Mutating a minibinder against a dinitrogenase iron-molybdenum cofactor biosynthesis domain-containing protein

The site's most distinctive residue was a methionine, one helical turn past three consecutive glycines whose backbone had no side chains to shield it. It belonged to the target, a dinitrogenase iron-molybdenum cofactor biosynthesis domain-containing protein. Nothing here was measured: all structures and binding outcomes were computed.

Target sequence: MKIAATYENGEIFQHFGHTEQFKIYEVKNGKIVGSEVVGNDGLGHGALAGYLKSMGVEKLVCGGIGGGARQMLGGMGIEVYPGVSGNADEQVERLVSGTLDFDPETTCHHHDHHEGSCTCGRGSQ

Starting 67-residue binder: SRRAREERLARAFIRFDALFERYKRQGLSRREIERRLRAFARRQGLAAEGDIFVQAMAESDWYYENR

Computed backbone of the complex, before any changes:
């Protein structure tokens, strides 16, 4: 099983569509047996979900992620664990052990980047 | 079959991104890029996936960097 984390300088990167790196963790028998940092392969942001699928990723740990990106990943069978911050290795270890603190309601907590327009839905649709 | 469908979707999204990047380099407006991507997706029988892709791109502000 492979788990990806959005990644920068040892930490979970906080915006899925802007991440330049992922850390890919290989998990066997409930343990991380290896990991590798990969770039985004020069791909545009719209291709990131397909890229993760092509590497065999089954789970993604991230900070912020938009609803459209989450739908793309879900359609490809990738389970998303959003609203995570902190050290990437530690957070992925927590996912593997079933103790990860994540926010399933996080859709895009960085969405304010483009808004003067965010109404209630500052994090909305 | 499920795995095969997921792989086809992954390839489709990669193709959509390649078109998006091409149109962006051509200087097309946001509205025109979205229109062309949706039209292409419909011709491929992927209208719903095209709509999801356009939504995902709108969520990323790099898509509209000329704003």
């Amino acid at each position: 099983m492979k788990i990806a984390a959005t990644y920068e300088n040892g930490e979970i990167f906080q915006h899925f569509g802007h991440t330049e790196q992922f850390k890919i963790y290989e998990v066997k028998n409930g343990k991380i047996v290896g990991s590798e940092v990969v770039g985004n392969d020069g791909l545009g942001h719209g291709a990131l979900a397909g890229y993760l699928k092509s590497m065999g990723v089954e789970k993604l740990v991230c900070g912020g992620i938009g609803g459209g990106a989450r739908q793309m990943l879900g359609g490809m069978g990738i389970e998303v664990y959003p609203g995570v911050s902190g050290n990437a290795d530690e957070q992925v270890e927590r996912l593997v052990s079933g103790t990860l603190d994540f926010d399933p309601e996080t859709t895009c907590h960085h969405h304010d980047h483009h808004e003067g327009s965010c109404t209630c839905g500052r994090g909305s649709q | 079959s499920r795995r095969a469908r997921e792989e086809r979707l992954a390839r489709a999204f990669i193709r959509f991104d390649a078109l998006f990047e091409r149109y962006k380099r051509q200087g097309l407006s946001r509205r025109e890029i979205e229109r062309r991507l949706r039209a292409f997706a419909r011709r491929q029988g992927l209208a719903a996936e095209g709509d999801i892709f356009v939504q995902a791109m709108a969520e990323s502000d790099w898509y509209y960097e000329n704003r």

Binder helix 1 lay across target G44, G46, A47, G50, K53, M72 and M76, while helix 3 covered target G66 to G68 and also reached G46, Q71 and M72. Each variant was made from the best design so far, which I call the template. Mutation positions always refer to the binder.

Variant 1 swapped in R to Q at position 5 and M to Y at position 57, which impaired predicted binding. Neither residue at position 5, in helix 1, kept contact with the target. In helix 3, M57 had rested against target G46, whereas tyrosine only grazed G44, H45 and G46. The rigid ring probably fitted this backbone less well than a flexible chain.

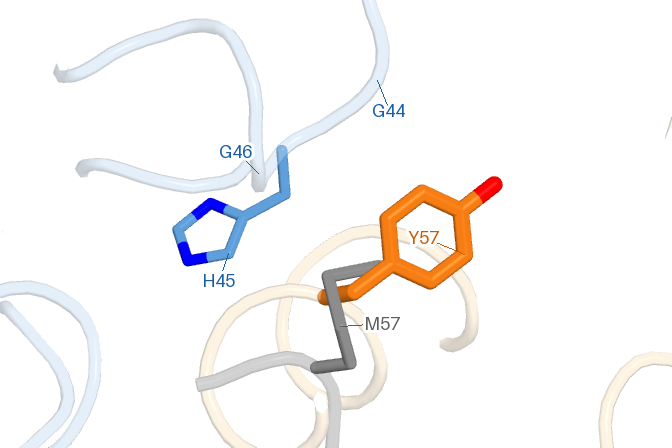
M to Y at position 57 near target G44, H45 and G46, with the old side chain gray, the new one orange and target residues blue. Each close-up shows one of several predicted models, with close polar atoms joined by dashes; the description keeps to bonds found in a majority of the models.

Given E to A at position 6, F to H at position 13 and Q to R at position 55, variant 2 ended up a far weaker predicted binder. E6 had formed a salt bridge with target K53, F13 had covered target M72 and M76, and Q55 had met target G68. The new complex could not be modelled reliably. Putting polar histidine against two methionines was one plausible cost.

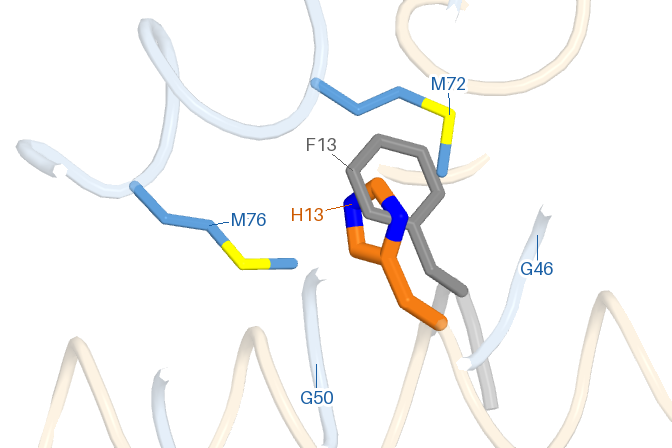
F to H at position 13, with target G46, G50, M72 and M76.

In variant 3, F to T at position 53 and R to N at position 67 strongly disfavored modelled binding, leaving no dependable pose. Binder R67, in the terminal loop, had made no lasting contact, while F53 in helix 3 had lain on target G46. Losing that broad hydrophobic face seemed the likelier cause.

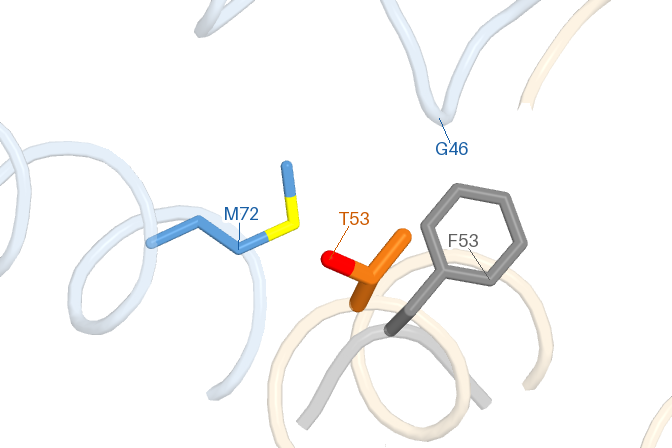
F to T at position 53, with target G46 and M72.

With E to S at position 6 and L to Y at position 9, variant 4 was predicted to underperform the template. Both original helix 1 residues had touched target M76. Serine could not retain the salt bridge and tyrosine added bulk, but the binder's placement was too uncertain to show which mattered.

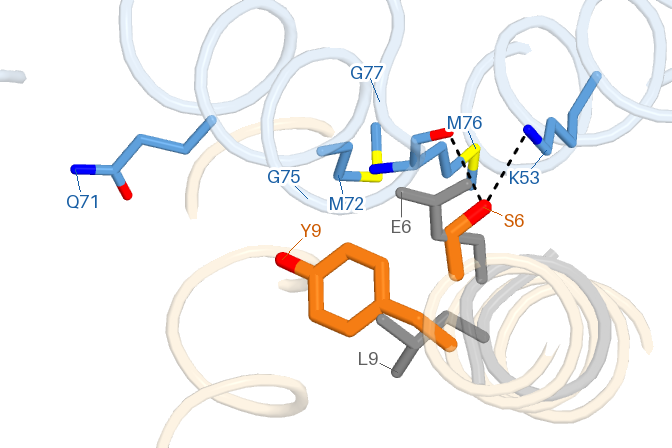
E to S at position 6 and L to Y at position 9, near target K53, G75 and M76.

After E to A at position 21 and M to F at position 57, variant 5 was expected to form its complex less readily. Binder E21 had only brushed target G44, so suspicion fell on another ring replacing M57 beside target G46. No trustworthy structure emerged to check this.

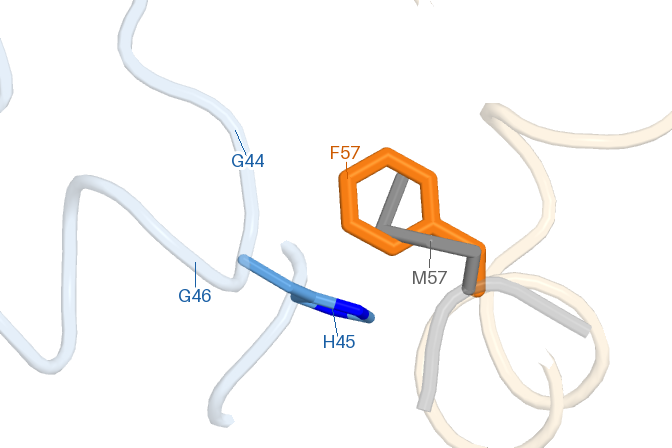
M to F at position 57, with target G44, H45 and G46.

Introduced alone in variant 6, E to F at position 6 compromised predicted affinity. The new contacts were unresolved, but phenylalanine could offer target K53 neither a negative charge nor a conventional hydrogen bond. Extra hydrophobic surface near target M76 apparently did not compensate.

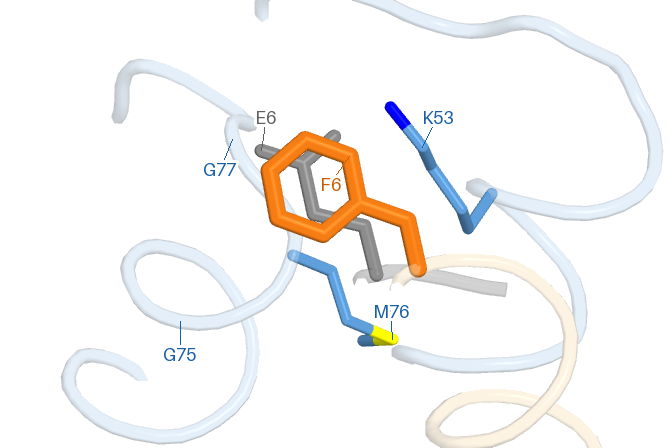
E to F at position 6, with target K53, G75, M76 and G77.

Swapped into the template for variant 7, A to V at position 56 and M to F at position 57 impaired computed binding. Alanine had touched only target G68, and valine added H45 and M72. Phenylalanine, however, lost the contact with target G46. All three variants with a ring at position 57 had now fallen behind, though each carried a second mutation.

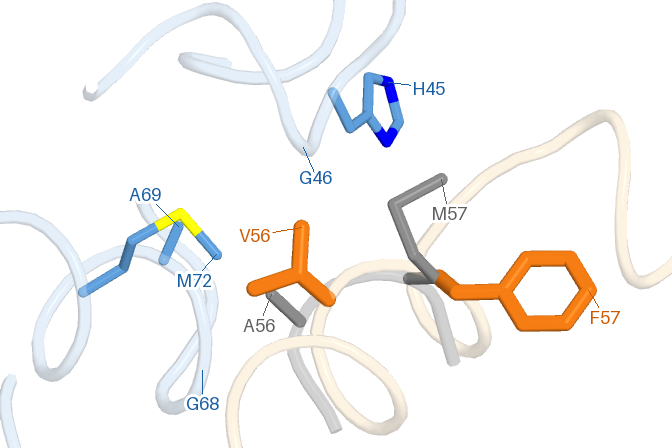
A to V at position 56 and M to F at position 57, near target H45, G46, G68 and M72.

With E to Q at position 6 and A to V at position 56, variant 8 ended up a stronger predicted binder and became the template. Glutamine replaced the salt bridge to target K53 with a hydrogen bond and stayed against M76. Valine reached target G68, A69 and M72, plausibly filling space that alanine had left. The gain came although binder D17 and M57 stopped packing against target G46, and binder E59 against target G67. Neither mutation was tested alone.

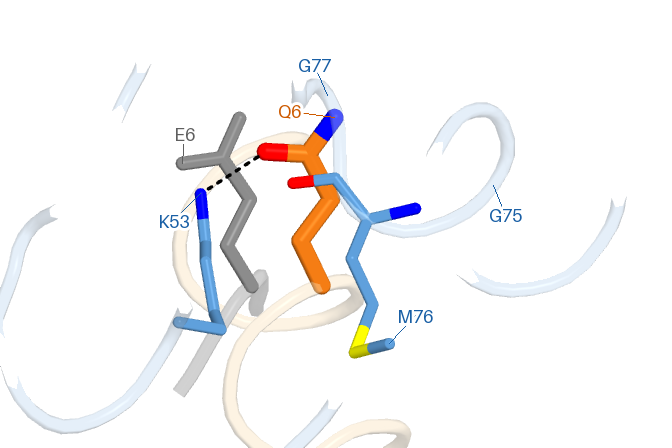
E to Q at position 6, with target K53, G75, M76 and G77.

In variant 9, A to T at position 10, F to Y at position 13 and F to M at position 53 favored predicted binding, and all three were carried forward. T10 touched target K53 and M76, where alanine had touched G50 and K53. Y13 kept a ring on both target methionines, while M53 only skimmed target G46, giving up phenylalanine's packing on G46 and M72.

The binder also shifted, bringing its Q6, L9 and D17 against target G77, G75 and G46, respectively. It lost hydrogen bonds from D17 to target G44 and from S60 to target H45, plus M57's contact with that histidine. The benefit may have come from this reseating as a whole.

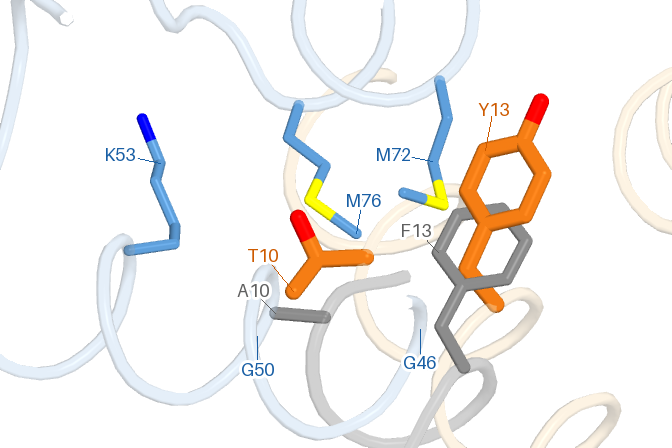
F to Y at position 13 and A to T at position 10, near target G50, K53, M72 and M76.

With Y to M at position 13, E to R at position 21 and Q to L at position 55, variant 10 fell far short of the template in the predictions. No reliable pose was found. The binder had lost its ring over target M72 and M76, reversed a charge near G44 and changed its contact with G68. As in variant 2, positions 13 and 55 changed together, so either could have been responsible.

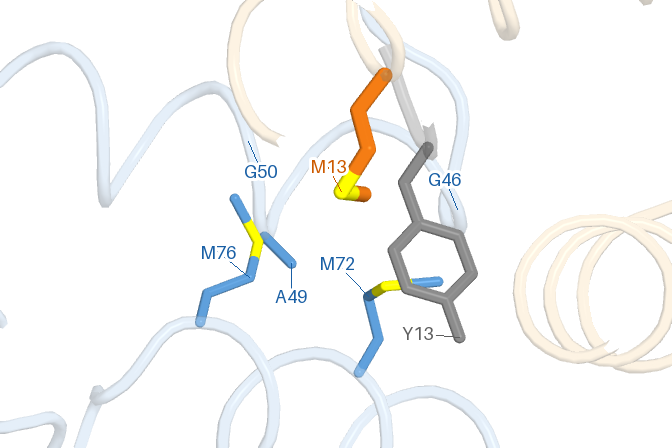
Y to M at position 13, near target G50, M72 and M76.

After I to W at position 52, variant 11 was expected to form its complex far less readily. This helix 3 isoleucine had fitted against target G68, Q71 and M72. Tryptophan was probably too large for such a close approach, although its placement could not be established.

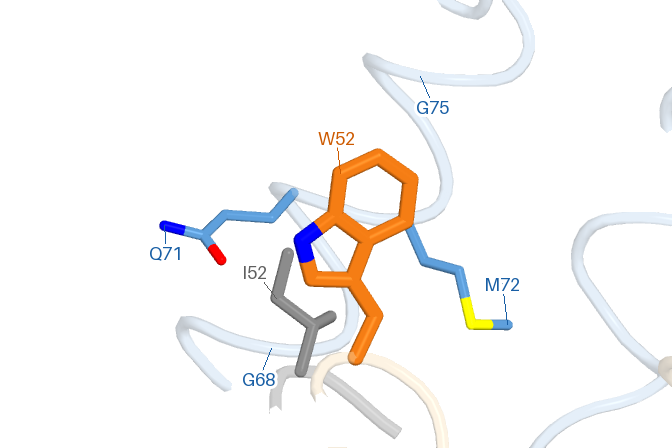
I to W at position 52, with target G68, Q71, M72 and G75.

Introduced in variant 12, L to R at position 9 and E to D at position 59 severely compromised predicted affinity. Arginine retained leucine's contact with target G75. Binder E59 had hydrogen-bonded to the backbone of target G67, G68 and A69, but aspartate hardly reached that stretch. Backbone NH groups at the start of a helix suit a carboxylate well, so shortening its reach by one methylene probably did most of the damage.

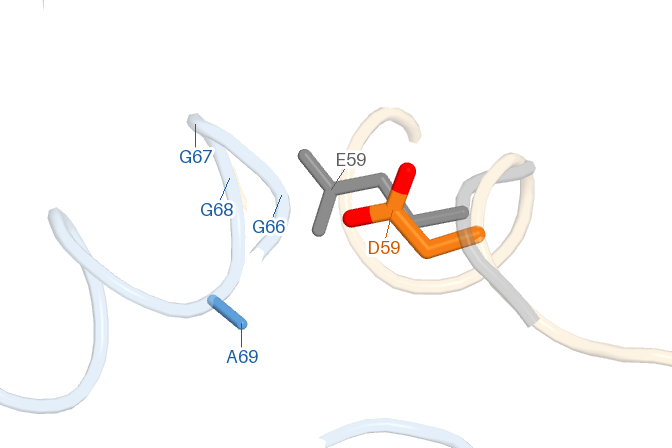
E to D at position 59, with target G66, G67, G68 and A69.

Variant 13 swapped in Q to T at position 6 and T to L at position 10, impairing modelled binding. The shorter T6 lost target G77 and scarcely met M76, while L10 kept target M76 but traded K53 for G50. The binder moved and its F16 gained target M72, apparently too little to offset the losses.

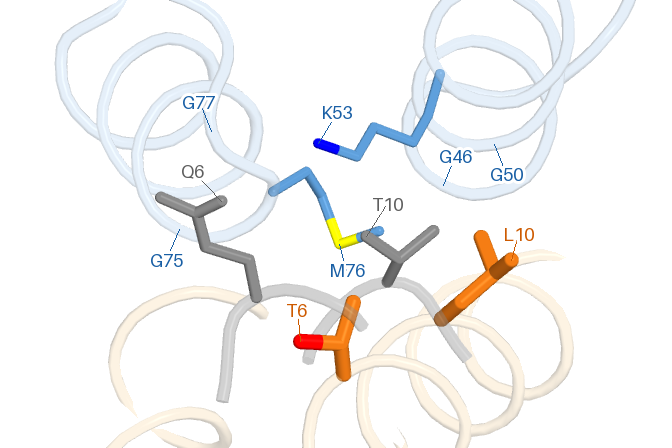
T to L at position 10 and Q to T at position 6, near target G50, K53, M76 and G77.

Given T to R at position 10 and I to Y at position 14, variant 14 ended up a weaker predicted binder. R10 added target G50 and S54 to threonine's contacts. Y14 kept target G50, added A47 and hydrogen-bonded to the Y51 backbone. Binder M53 also settled on target G46, while binder Q6 left target G77. These mostly richer contacts did not explain the result, though arginine beside target K53 may have brought repulsion.

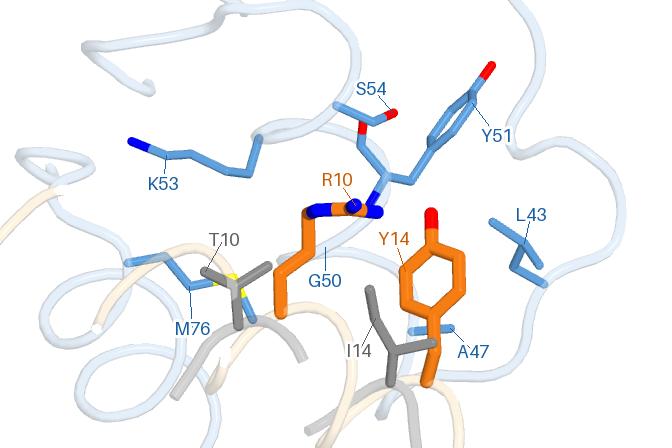
T to R at position 10 and I to Y at position 14, near target A47, G50, Y51, K53 and S54.

In variant 15, D to E at position 17 favored predicted binding and was kept. From helix 1, aspartate had touched target G44, G46 and A47 and hydrogen-bonded to the H45 backbone. Glutamate instead lay against target A47 and A49 and bonded to the backbone of A49 and G50. The pose shifted, with binder F16 gaining target M72 and binder V56 losing target H45. The extra methylene seemingly let the same charge reach a better backbone site.

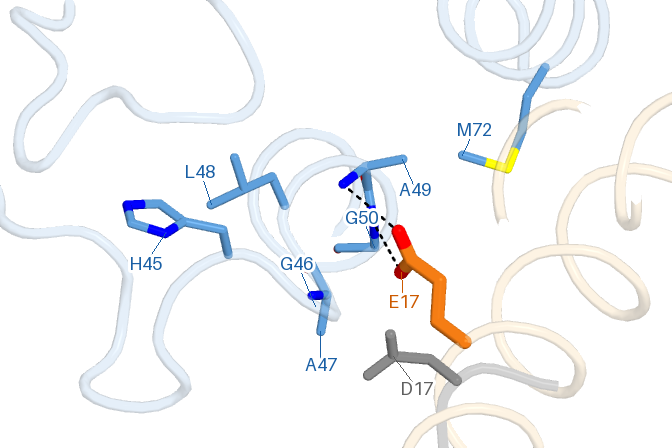
D to E at position 17, near target H45, G46, A47, A49 and G50.

With Y to F at position 13, I to Y at position 14 and D to N at position 61, variant 16 was predicted to underperform the template by a wide margin, and its pose was uncertain. Y13 had covered both target methionines, I14 had lightly touched target G50 and M76, and D61 in helix 4 had hydrogen-bonded to target H18. Phenylalanine had served at position 13 in earlier templates, so bulk at 14 or the lost charge at 61 seemed likelier causes.

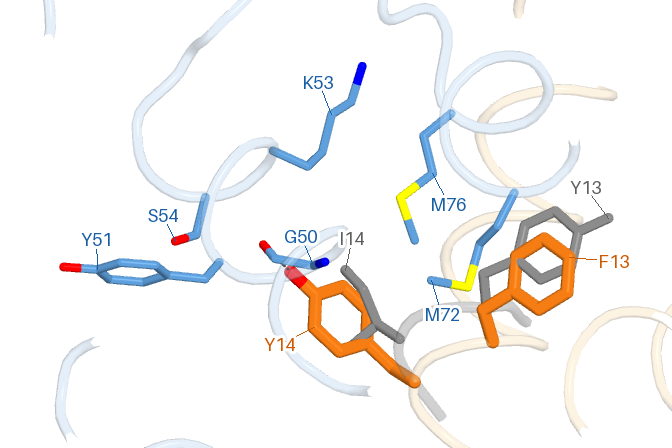
Y to F at position 13 and I to Y at position 14, near target G50, Y51, M72 and M76.

The best design overall was variant 15, predicted to bind far better than the start. It carried E to Q at position 6, A to T at 10, F to Y at 13, D to E at 17, F to M at 53 and A to V at 56.

Final sequence: SRRARQERLTRAYIRFEALFERYKRQGLSRREIERRLRAFARRQGLAAEGDIMVQVMAESDWYYENR

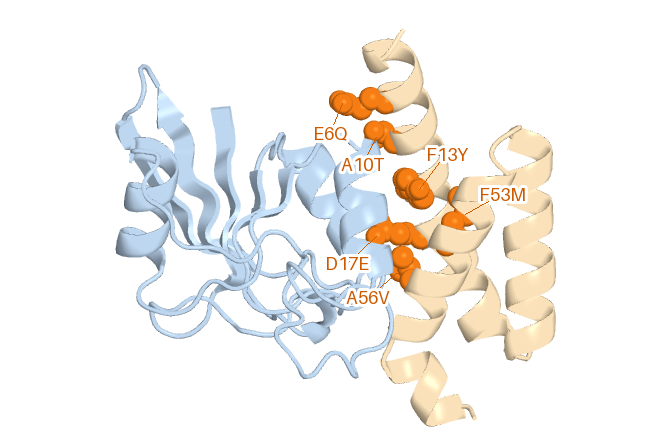
The whole final complex, with the target pale blue, the binder pale orange and side chains that differ from the start as orange spheres.

The predictions favored a binder that covered the target's methionines and reached its exposed backbone with long acidic side chains. That meant glutamate at binder position 17 for target A49 and G50, and at 59 for target G67 to A69. Around target M72 and M76, the favored design had aromatic rings at 13 and 16 and compact branched side chains at 52 and 56. Binder Q6, L9 and T10 lined target G75 to G77, Q55 met target G68, and D61 paired with target H18, although support for these came only from combined mutations.

The predictions argued most directly against tryptophan at binder position 52 and phenylalanine at 6. With less certainty, they also disfavored aspartate at 59, rings at 57, tyrosine at 14, histidine or methionine at 13, threonine at 53, short side chains at 6, and leucine or arginine at 10.